# Side-chain changes in a minibinder against a DUF3795 protein

A phenylalanine on a beta strand, with tyrosine and isoleucine nearby, marks this site on the DUF3795 domain-containing protein of Lachnoclostridium sp. An169. All structures and binding effects here are computed, not measured.

Target: MKTICGTDCTECAWKDKCGGCAETGGRPFGSECITAECYKTGGEECFLTYKAKTIKEFNELGIAGMPVITDLCQLIGAYVNLTYTLPNGQAVKFLDDNKIYLGYQVEKENSERCYGLVADRDYLLVCEYGCSGADPEIIVFKKR

Starting binder: SNMTREEALAEAQEVVRSGEDTIENFWLLYAIAKRFDVEDEFMEAYDEGGLQAAAEFMRDFLAQ

Computed backbone of the complex, before any changes:
């Protein structure tokens, strides 16, 4: 069985929690998947074009200590999400648990912290955090 | 790469108009509030009336 983007579901580590890409029309966790949207629009070629554009956008942000990236991977919100504590003590998440994004993690140069890079159709996010996602901070949240 | 005050105002106006209480709208406006050094005022409005109240504060502040 295959997804809209051609991924083979029989080897997927997330199949116990997934609603099925074809069955849900490309919303296997309840919300949008940017990869499925690209494939519906123009297949693999559209997706690869979108991915290349997004890589370029991240590399052009000018973020201190961020290495050049050359790839992005599919990220499920629920599995990569971090929680930010607001000044009033309230916890808010950076991402929608139900979306599938494109993203990547890089080590910040001359630091023990990482940058987490996440994109969907409409937004770019760069978050900085420590080991196991400690003390996350928003670096960029930009509408594309 | 930095959003202008006019662009930020347009974003706040759209959130007020749509009334959509999304994670994306929260982070968009909260990041703007931090950039313009009104995080505390944003949070006061947010505590009183949620994202809608915070968006109204940002619209009014940015329009000044």
């Amino acid at each position: 069985m295959k997804t809209i983007c051609g991924t083979d579901c029989t080897e997927c580590a997330w199949k116990d929690k997934c609603g099925g890409c074809a069955e849900t029309g490309g919303r296997p966790f309840g919300s949008e998947c940017i990869t499925a949207e690209c494939y519906k629009t123009g297949g693999e070629e559209c997706f690869l074009t979108y991915k290349a554009k997004t890589i370029k956008e991240f590399n052009e942000l000018g973020i201190a200590g961020m290495p050049v990236i050359t790839d992005l991977c599919q990220l499920i919100g629920a599995y990569v999400n971090l929680t930010y504590t607001l000044p009033n003590g309230q916890a808010v998440k950076f991402l929608d648990d139900n979306k599938i994004y494109l993203g990547y993690q890089v080590e910040k140069e001359n630091s023990e912290r990482c940058y987490g890079l996440v994109a969907d159709r409409d937004y770019l996010l760069v978050c900085e955090y420590g080991c196991s996602g400690a003390d996350p901070e928003i670096i960029v949240f930009k509408k594309r | 790469s930095n959003m202008t005050r006019e662009e930020a105002l347009a974003e706040a106006q759209e959130v007020v108009r749509s009334g959509e209480d999304t994670i994306e709208n929260f982070w968009l406006l909260y990041a703007i509030a931090k950039r313009f050094d009104v995080e505390d005022e944003f949070m006061e409005a947010y505590d009183e009336g949620g994202l809608q109240a915070a968006a109204e504060f940002m619209r009014d502040f940015l329009a000044q």

The 64-residue binder lays helix 2 across that ring, target Phe141, while helix 3 meets target Leu86, Pro87 and Asn88. Each candidate is built from and compared with the best so far, called the working design.

## Asn25Val

Is Asn25Val worth making?

Result: Probably not; binding is predicted to fall. Asn25, in helix 2, only grazes target Tyr123. The valine candidate cannot be placed reliably on the target, so contacts do not explain the loss.

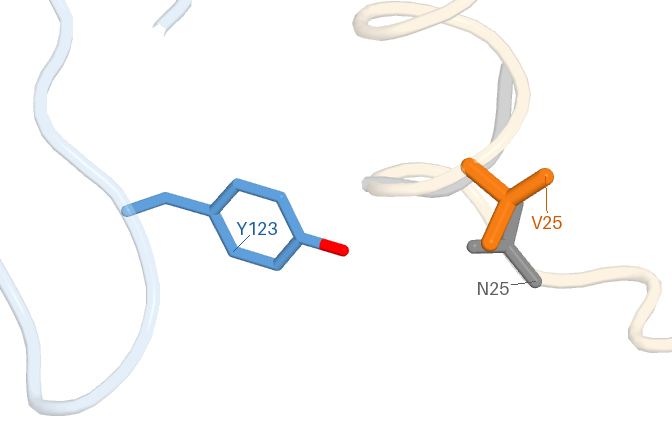
Asn25Val near target Tyr123, with the old side chain gray, the new one orange and the target blue. In every panel, a dashed line is a polar contact in that particular model; only those that persist from model to model count as bonds in the text.

## Ile23Arg

How does binding shift, if at all, with Ile23Arg?

Result: It is predicted to shift upward. Isoleucine at this helix 2 position scarcely reaches the target. Arginine lies along target Phe94, Leu95 and Asp96 and hydrogen-bonds to the backbone of the first two, so its reach probably helps. Elsewhere, binder Tyr30 gains a hydrogen bond to target Tyr84, while binder Glu24 loses its salt bridge to target Lys99. Arg23 is carried forward.

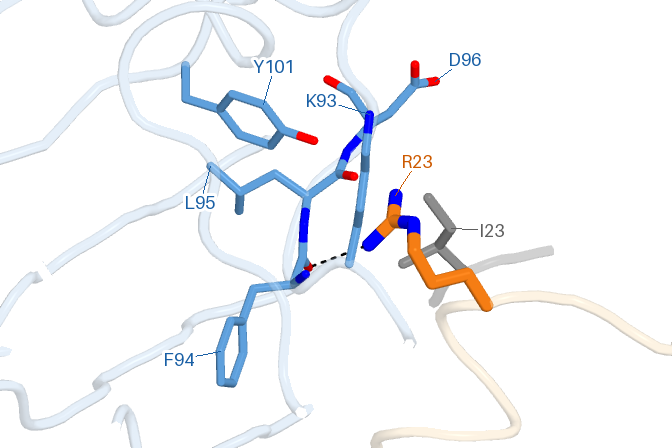
Ile23Arg beside target Lys93, Phe94, Leu95 and Asp96.

## Glu24Leu/Tyr30Trp

Could Glu24Leu/Tyr30Trp boost binding?

Result: No, a large drop is predicted. In helix 2, Glu24 rests against target Tyr123 and Phe141, and Tyr30 against target Tyr84 and Leu86. The candidate has no dependable pose, and either the lost charge or the larger ring could be responsible.

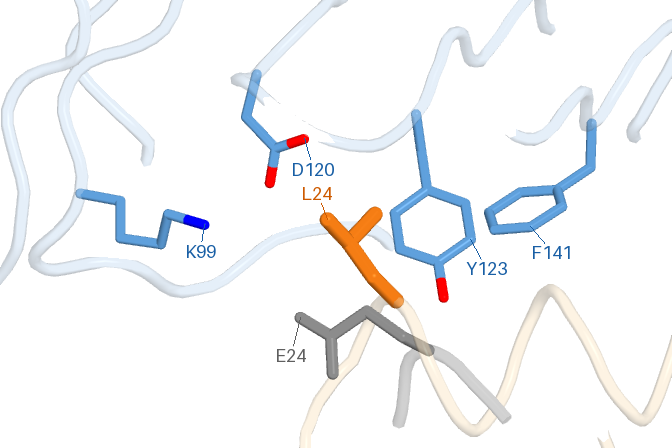
Glu24Leu with target Lys99, Asp120, Tyr123 and Phe141.

## Tyr30Ala/Ala31Tyr

Does Tyr30Ala/Ala31Tyr cost any binding?

Result: Yes, a heavy loss is predicted. Alanine removes the ring and hydroxyl that meet target Tyr84, while tyrosine adds bulk where binder Ala31 skims target Ile138 and Phe141. A cavity or crowding is plausible, but no reliable complex emerges to show either.

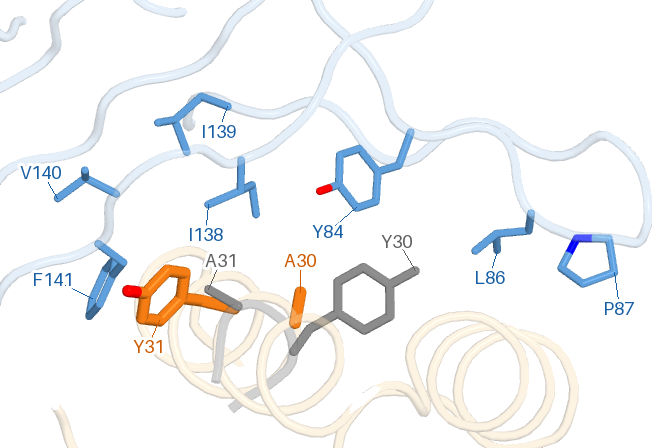
Tyr30Ala/Ala31Tyr with target Tyr84, Leu86, Ile138 and Phe141.

## Glu24Val

Is Glu24Val a worthwhile change?

Result: Probably not; weaker binding is expected. Valine touches target Tyr123 and Phe141 just as glutamate does, so the contacts offer no clear cause. Glutamate's charge may help near target Lys99 even without a steady salt bridge.

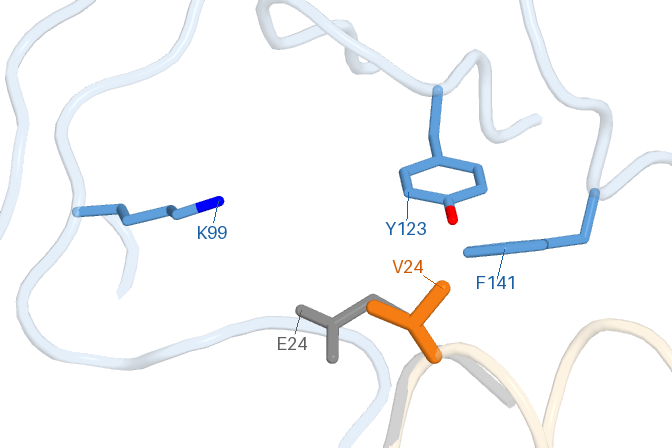
Glu24Val with target Lys99, Tyr123 and Phe141.

## Glu24His/Lys34Arg

Which way, if any, does Glu24His/Lys34Arg move binding?

Result: Sharply downward, in the prediction. His24 keeps the aromatic contacts and hydrogen-bonds to target Asp120. Further along helix 2, Arg34 retains lysine's salt bridge to target Glu137 but trades contact with target Ile138 for a hydrogen bond to target Tyr84. Binder Arg23 also loses hold of target Phe94. The new bonds apparently fail to compensate, though neither change can be blamed alone.

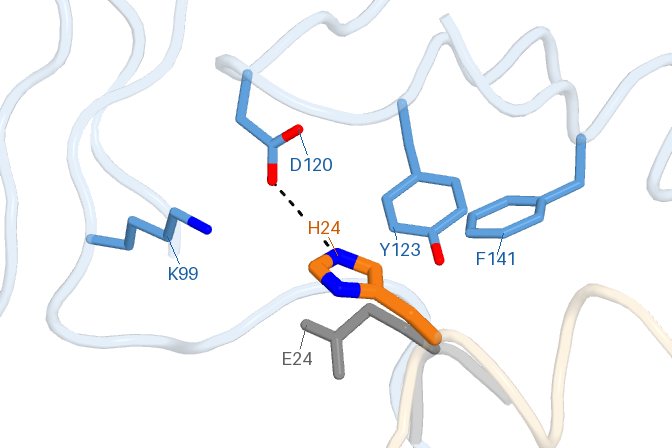
Glu24His with target Lys99, Asp120, Tyr123 and Phe141.

## Glu24Leu

Could Glu24Leu alone strengthen binding?

Result: No, much weaker binding is predicted. Leucine keeps target Tyr123 and Phe141 and adds target Asp122, while binder Arg23 loses its bond to the target Phe94 backbone. As with valine, a nonpolar group seems a poor substitute for the acid. This change could by itself account for the Glu24Leu/Tyr30Trp outcome.

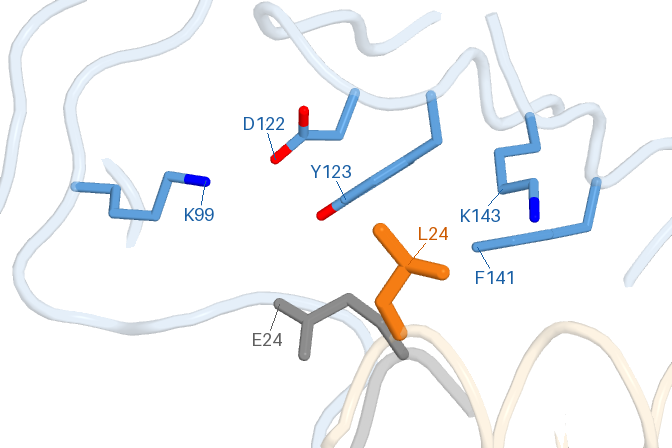
Glu24Leu with target Lys99, Asp122, Tyr123 and Phe141.

## Ala12Val/Ala31Thr

Is there a binding cost to Ala12Val/Ala31Thr?

Result: No, a gain is predicted. Thr31 settles against target Phe141, which alanine only brushes, perhaps filling a small gap. Position 12, in helix 1, has no lasting target contact before or after, but its contribution cannot be separated. Binder Glu11 loses its salt bridge to target Lys143, and binder Arg23 its bond to the target Leu95 backbone. Both changes join the working design.

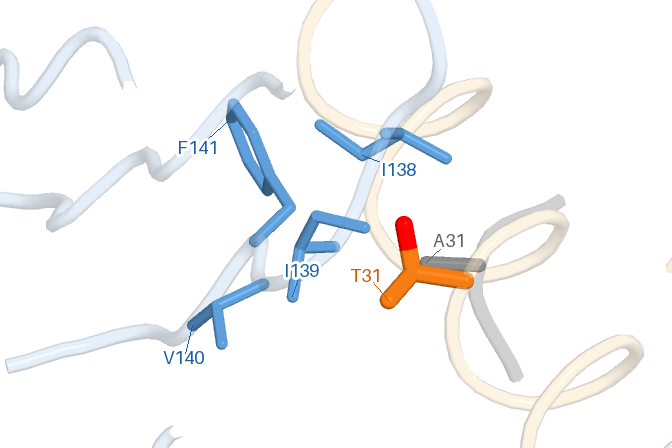
Ala31Thr beside target Ile138, Ile139, Val140 and Phe141.

## Arg23Phe/Tyr30Phe

Is Arg23Phe/Tyr30Phe worth adopting?

Result: Probably not; predicted binding declines. Phe23 touches target Lys93, Phe94 and Leu95 but gives up target Asp96 and a backbone hydrogen bond. Phe30 keeps its packing yet lacks the hydroxyl that bonds to target Tyr84. Either loss may matter.

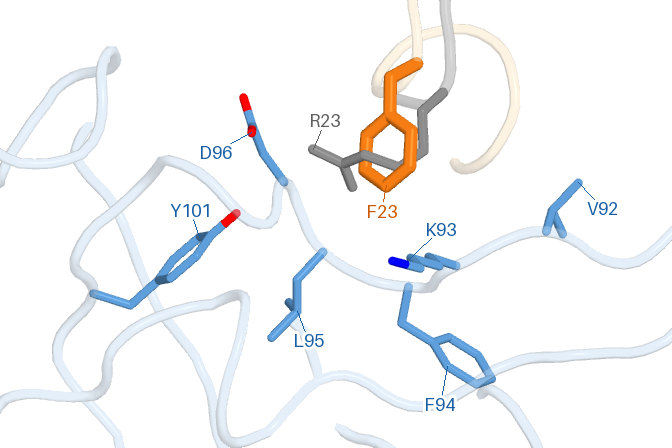
Arg23Phe with target Lys93, Phe94, Leu95 and Asp96.

## Tyr30Phe/Thr31Ala

How does binding respond to Tyr30Phe/Thr31Ala?

Result: It is predicted to move downward. Phe30 still lies against target Tyr84 and Leu86, without the hydrogen bond, and Ala31 draws back from target Phe141. Both Phe30 candidates fare worse, which suggests that the hydroxyl is useful, although neither isolates it.

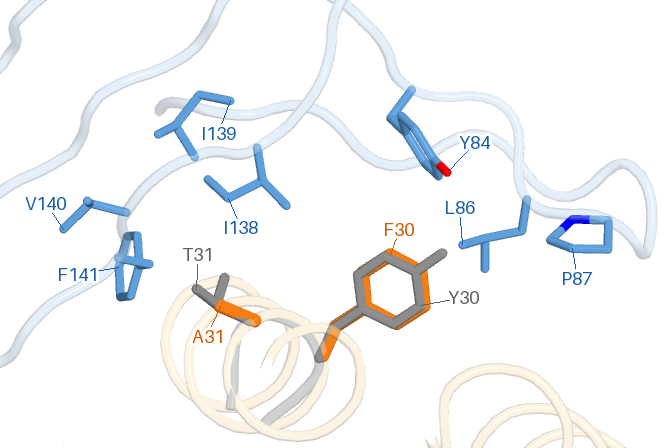
Tyr30Phe/Thr31Ala with target Tyr84, Leu86, Ile138 and Phe141.

## Arg23Trp/Asp47Gln

Could Arg23Trp/Asp47Gln improve binding?

Result: No, a steep fall is expected. Trp23 reaches target Phe141 but loses target Asp96 and the bond to the target Phe94 backbone. In helix 3, Gln47 still touches target Asn88 but lacks aspartate's hydrogen bond. Each change removes a polar link, and both may contribute.

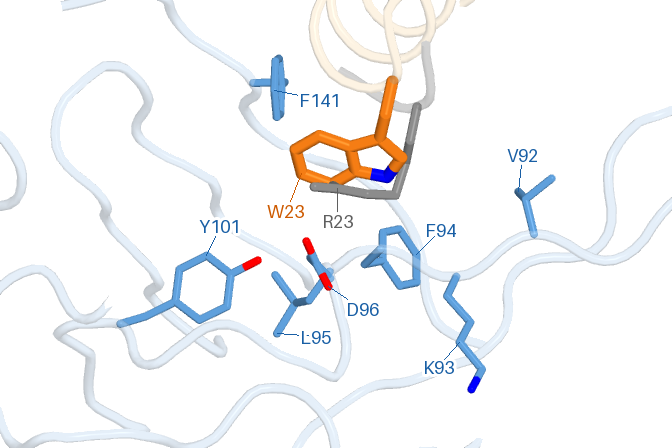
Arg23Trp with target Phe94, Leu95, Asp96 and Phe141.

## Glu11Asp/Phe26Met

Does Glu11Asp/Phe26Met sacrifice any binding?

Result: No, predicted binding rises. Either acid at position 11 in helix 1 only grazes target Lys143. In helix 2, Met26 keeps target Val92 and releases target Leu86, while binder Tyr30 gains target Pro87. A flexible methionine may let the helix seat better, but the contacts do not establish a cause. Both changes are kept.

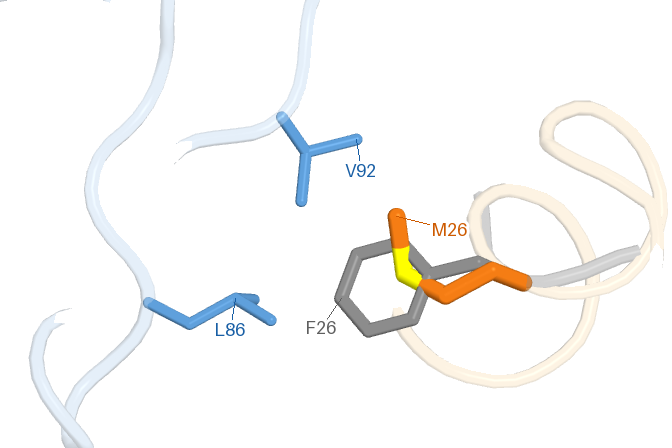
Phe26Met with target Leu86 and Val92.

## Arg23Met/Lys34Leu

Is Arg23Met/Lys34Leu worth it?

Result: Not for binding; little change is expected. Met23 covers target Phe94, Leu95 and Asp96 like arginine, which by now makes no backbone hydrogen bonds there. Leu34 has less contact with target Ile138 than lysine does. Unless the two changes offset each other, length and flexibility seem to matter more than charge at position 23. The working design stays as it is.

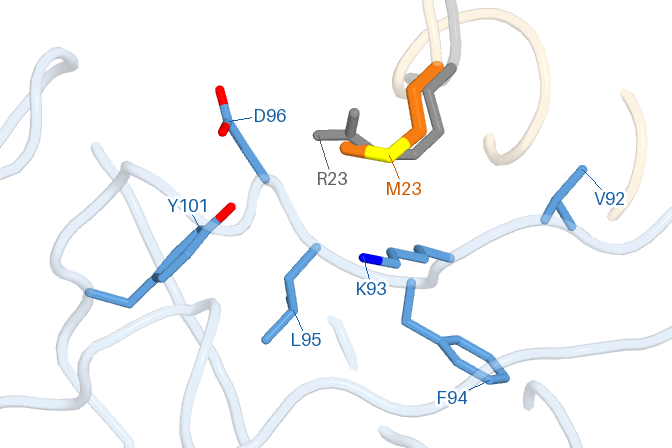
Arg23Met with target Phe94, Leu95 and Asp96.

## Trp27Phe/Thr31Arg

What shift in binding, if any, comes with Trp27Phe/Thr31Arg?

Result: A large downward one is predicted. Trp27, in helix 2, nestles among target Tyr84, Val92, Phe94, Ile138 and Phe141 and hydrogen-bonds to the target Lys93 backbone. Phenylalanine keeps those neighbours but has no ring NH to donate. Arg31 bonds to the target Phe141 backbone but leaves target Ile138, as does binder Lys34. The smaller ring, the bulkier arginine or both could be at fault.

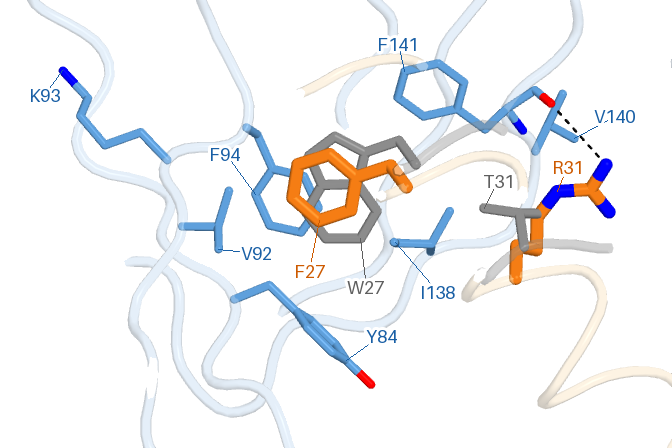
Trp27Phe/Thr31Arg with target Tyr84, Lys93, Phe94, Ile138 and Phe141.

## Tyr30Arg/Met43Glu

Could Tyr30Arg/Met43Glu tighten binding?

Result: No, it is predicted to weaken binding greatly. Binder Tyr30 and Met43, the latter in helix 3, both cover target Leu86 and Pro87. Charged groups probably suit this nonpolar patch poorly, though the candidate's pose is too uncertain to confirm that.

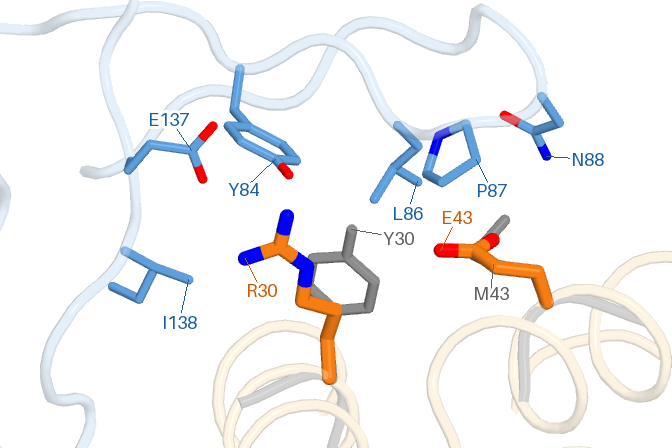
Tyr30Arg/Met43Glu laid onto the working design's pose, with target Tyr84, Leu86, Pro87 and Asn88.

## Asp47Leu

Does Asp47Leu cost anything in binding?

Result: Yes, a loss is predicted. Leucine stays against target Asn88 but cannot hydrogen-bond to it. Gln47 also loses this bond, which supports a role for aspartate's short polar link.

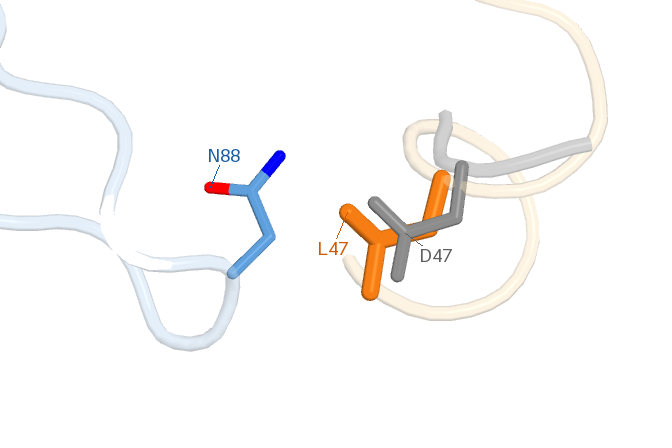
Asp47Leu beside target Asn88.

## The resulting design

The best design carries Glu11Asp/Ala12Val/Ile23Arg/Phe26Met/Ala31Thr. Its interface is modelled with confidence, and it is predicted to bind far better than the start.

Final binder: SNMTREEALADVQEVVRSGEDTRENMWLLYTIAKRFDVEDEFMEAYDEGGLQAAAEFMRDFLAQ

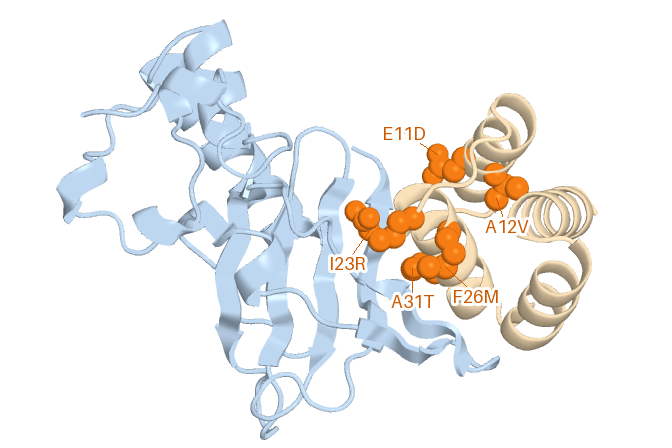
The whole complex, target pale blue and binder pale orange, with changed side chains as orange spheres.

## What this target wants

The predictions favor an aromatic core on binder helix 2 that also makes hydrogen bonds: Trp27 to the target Lys93 backbone, and Tyr30 to target Tyr84. Around it, they favor a long, flexible residue at binder position 23, glutamate at 24 and, on evidence from paired changes, methionine at 26 and a compact threonine at 31. On helix 3, they favor nonpolar Met43 over target Leu86 and Pro87, and Asp47 bonded to target Asn88.

The clearest things to avoid are valine or leucine at binder position 24, valine at 25 and leucine at 47. Paired changes also argue against aromatic rings at 23, bulky residues at 31, charge at 43, and replacing Trp27 or Tyr30.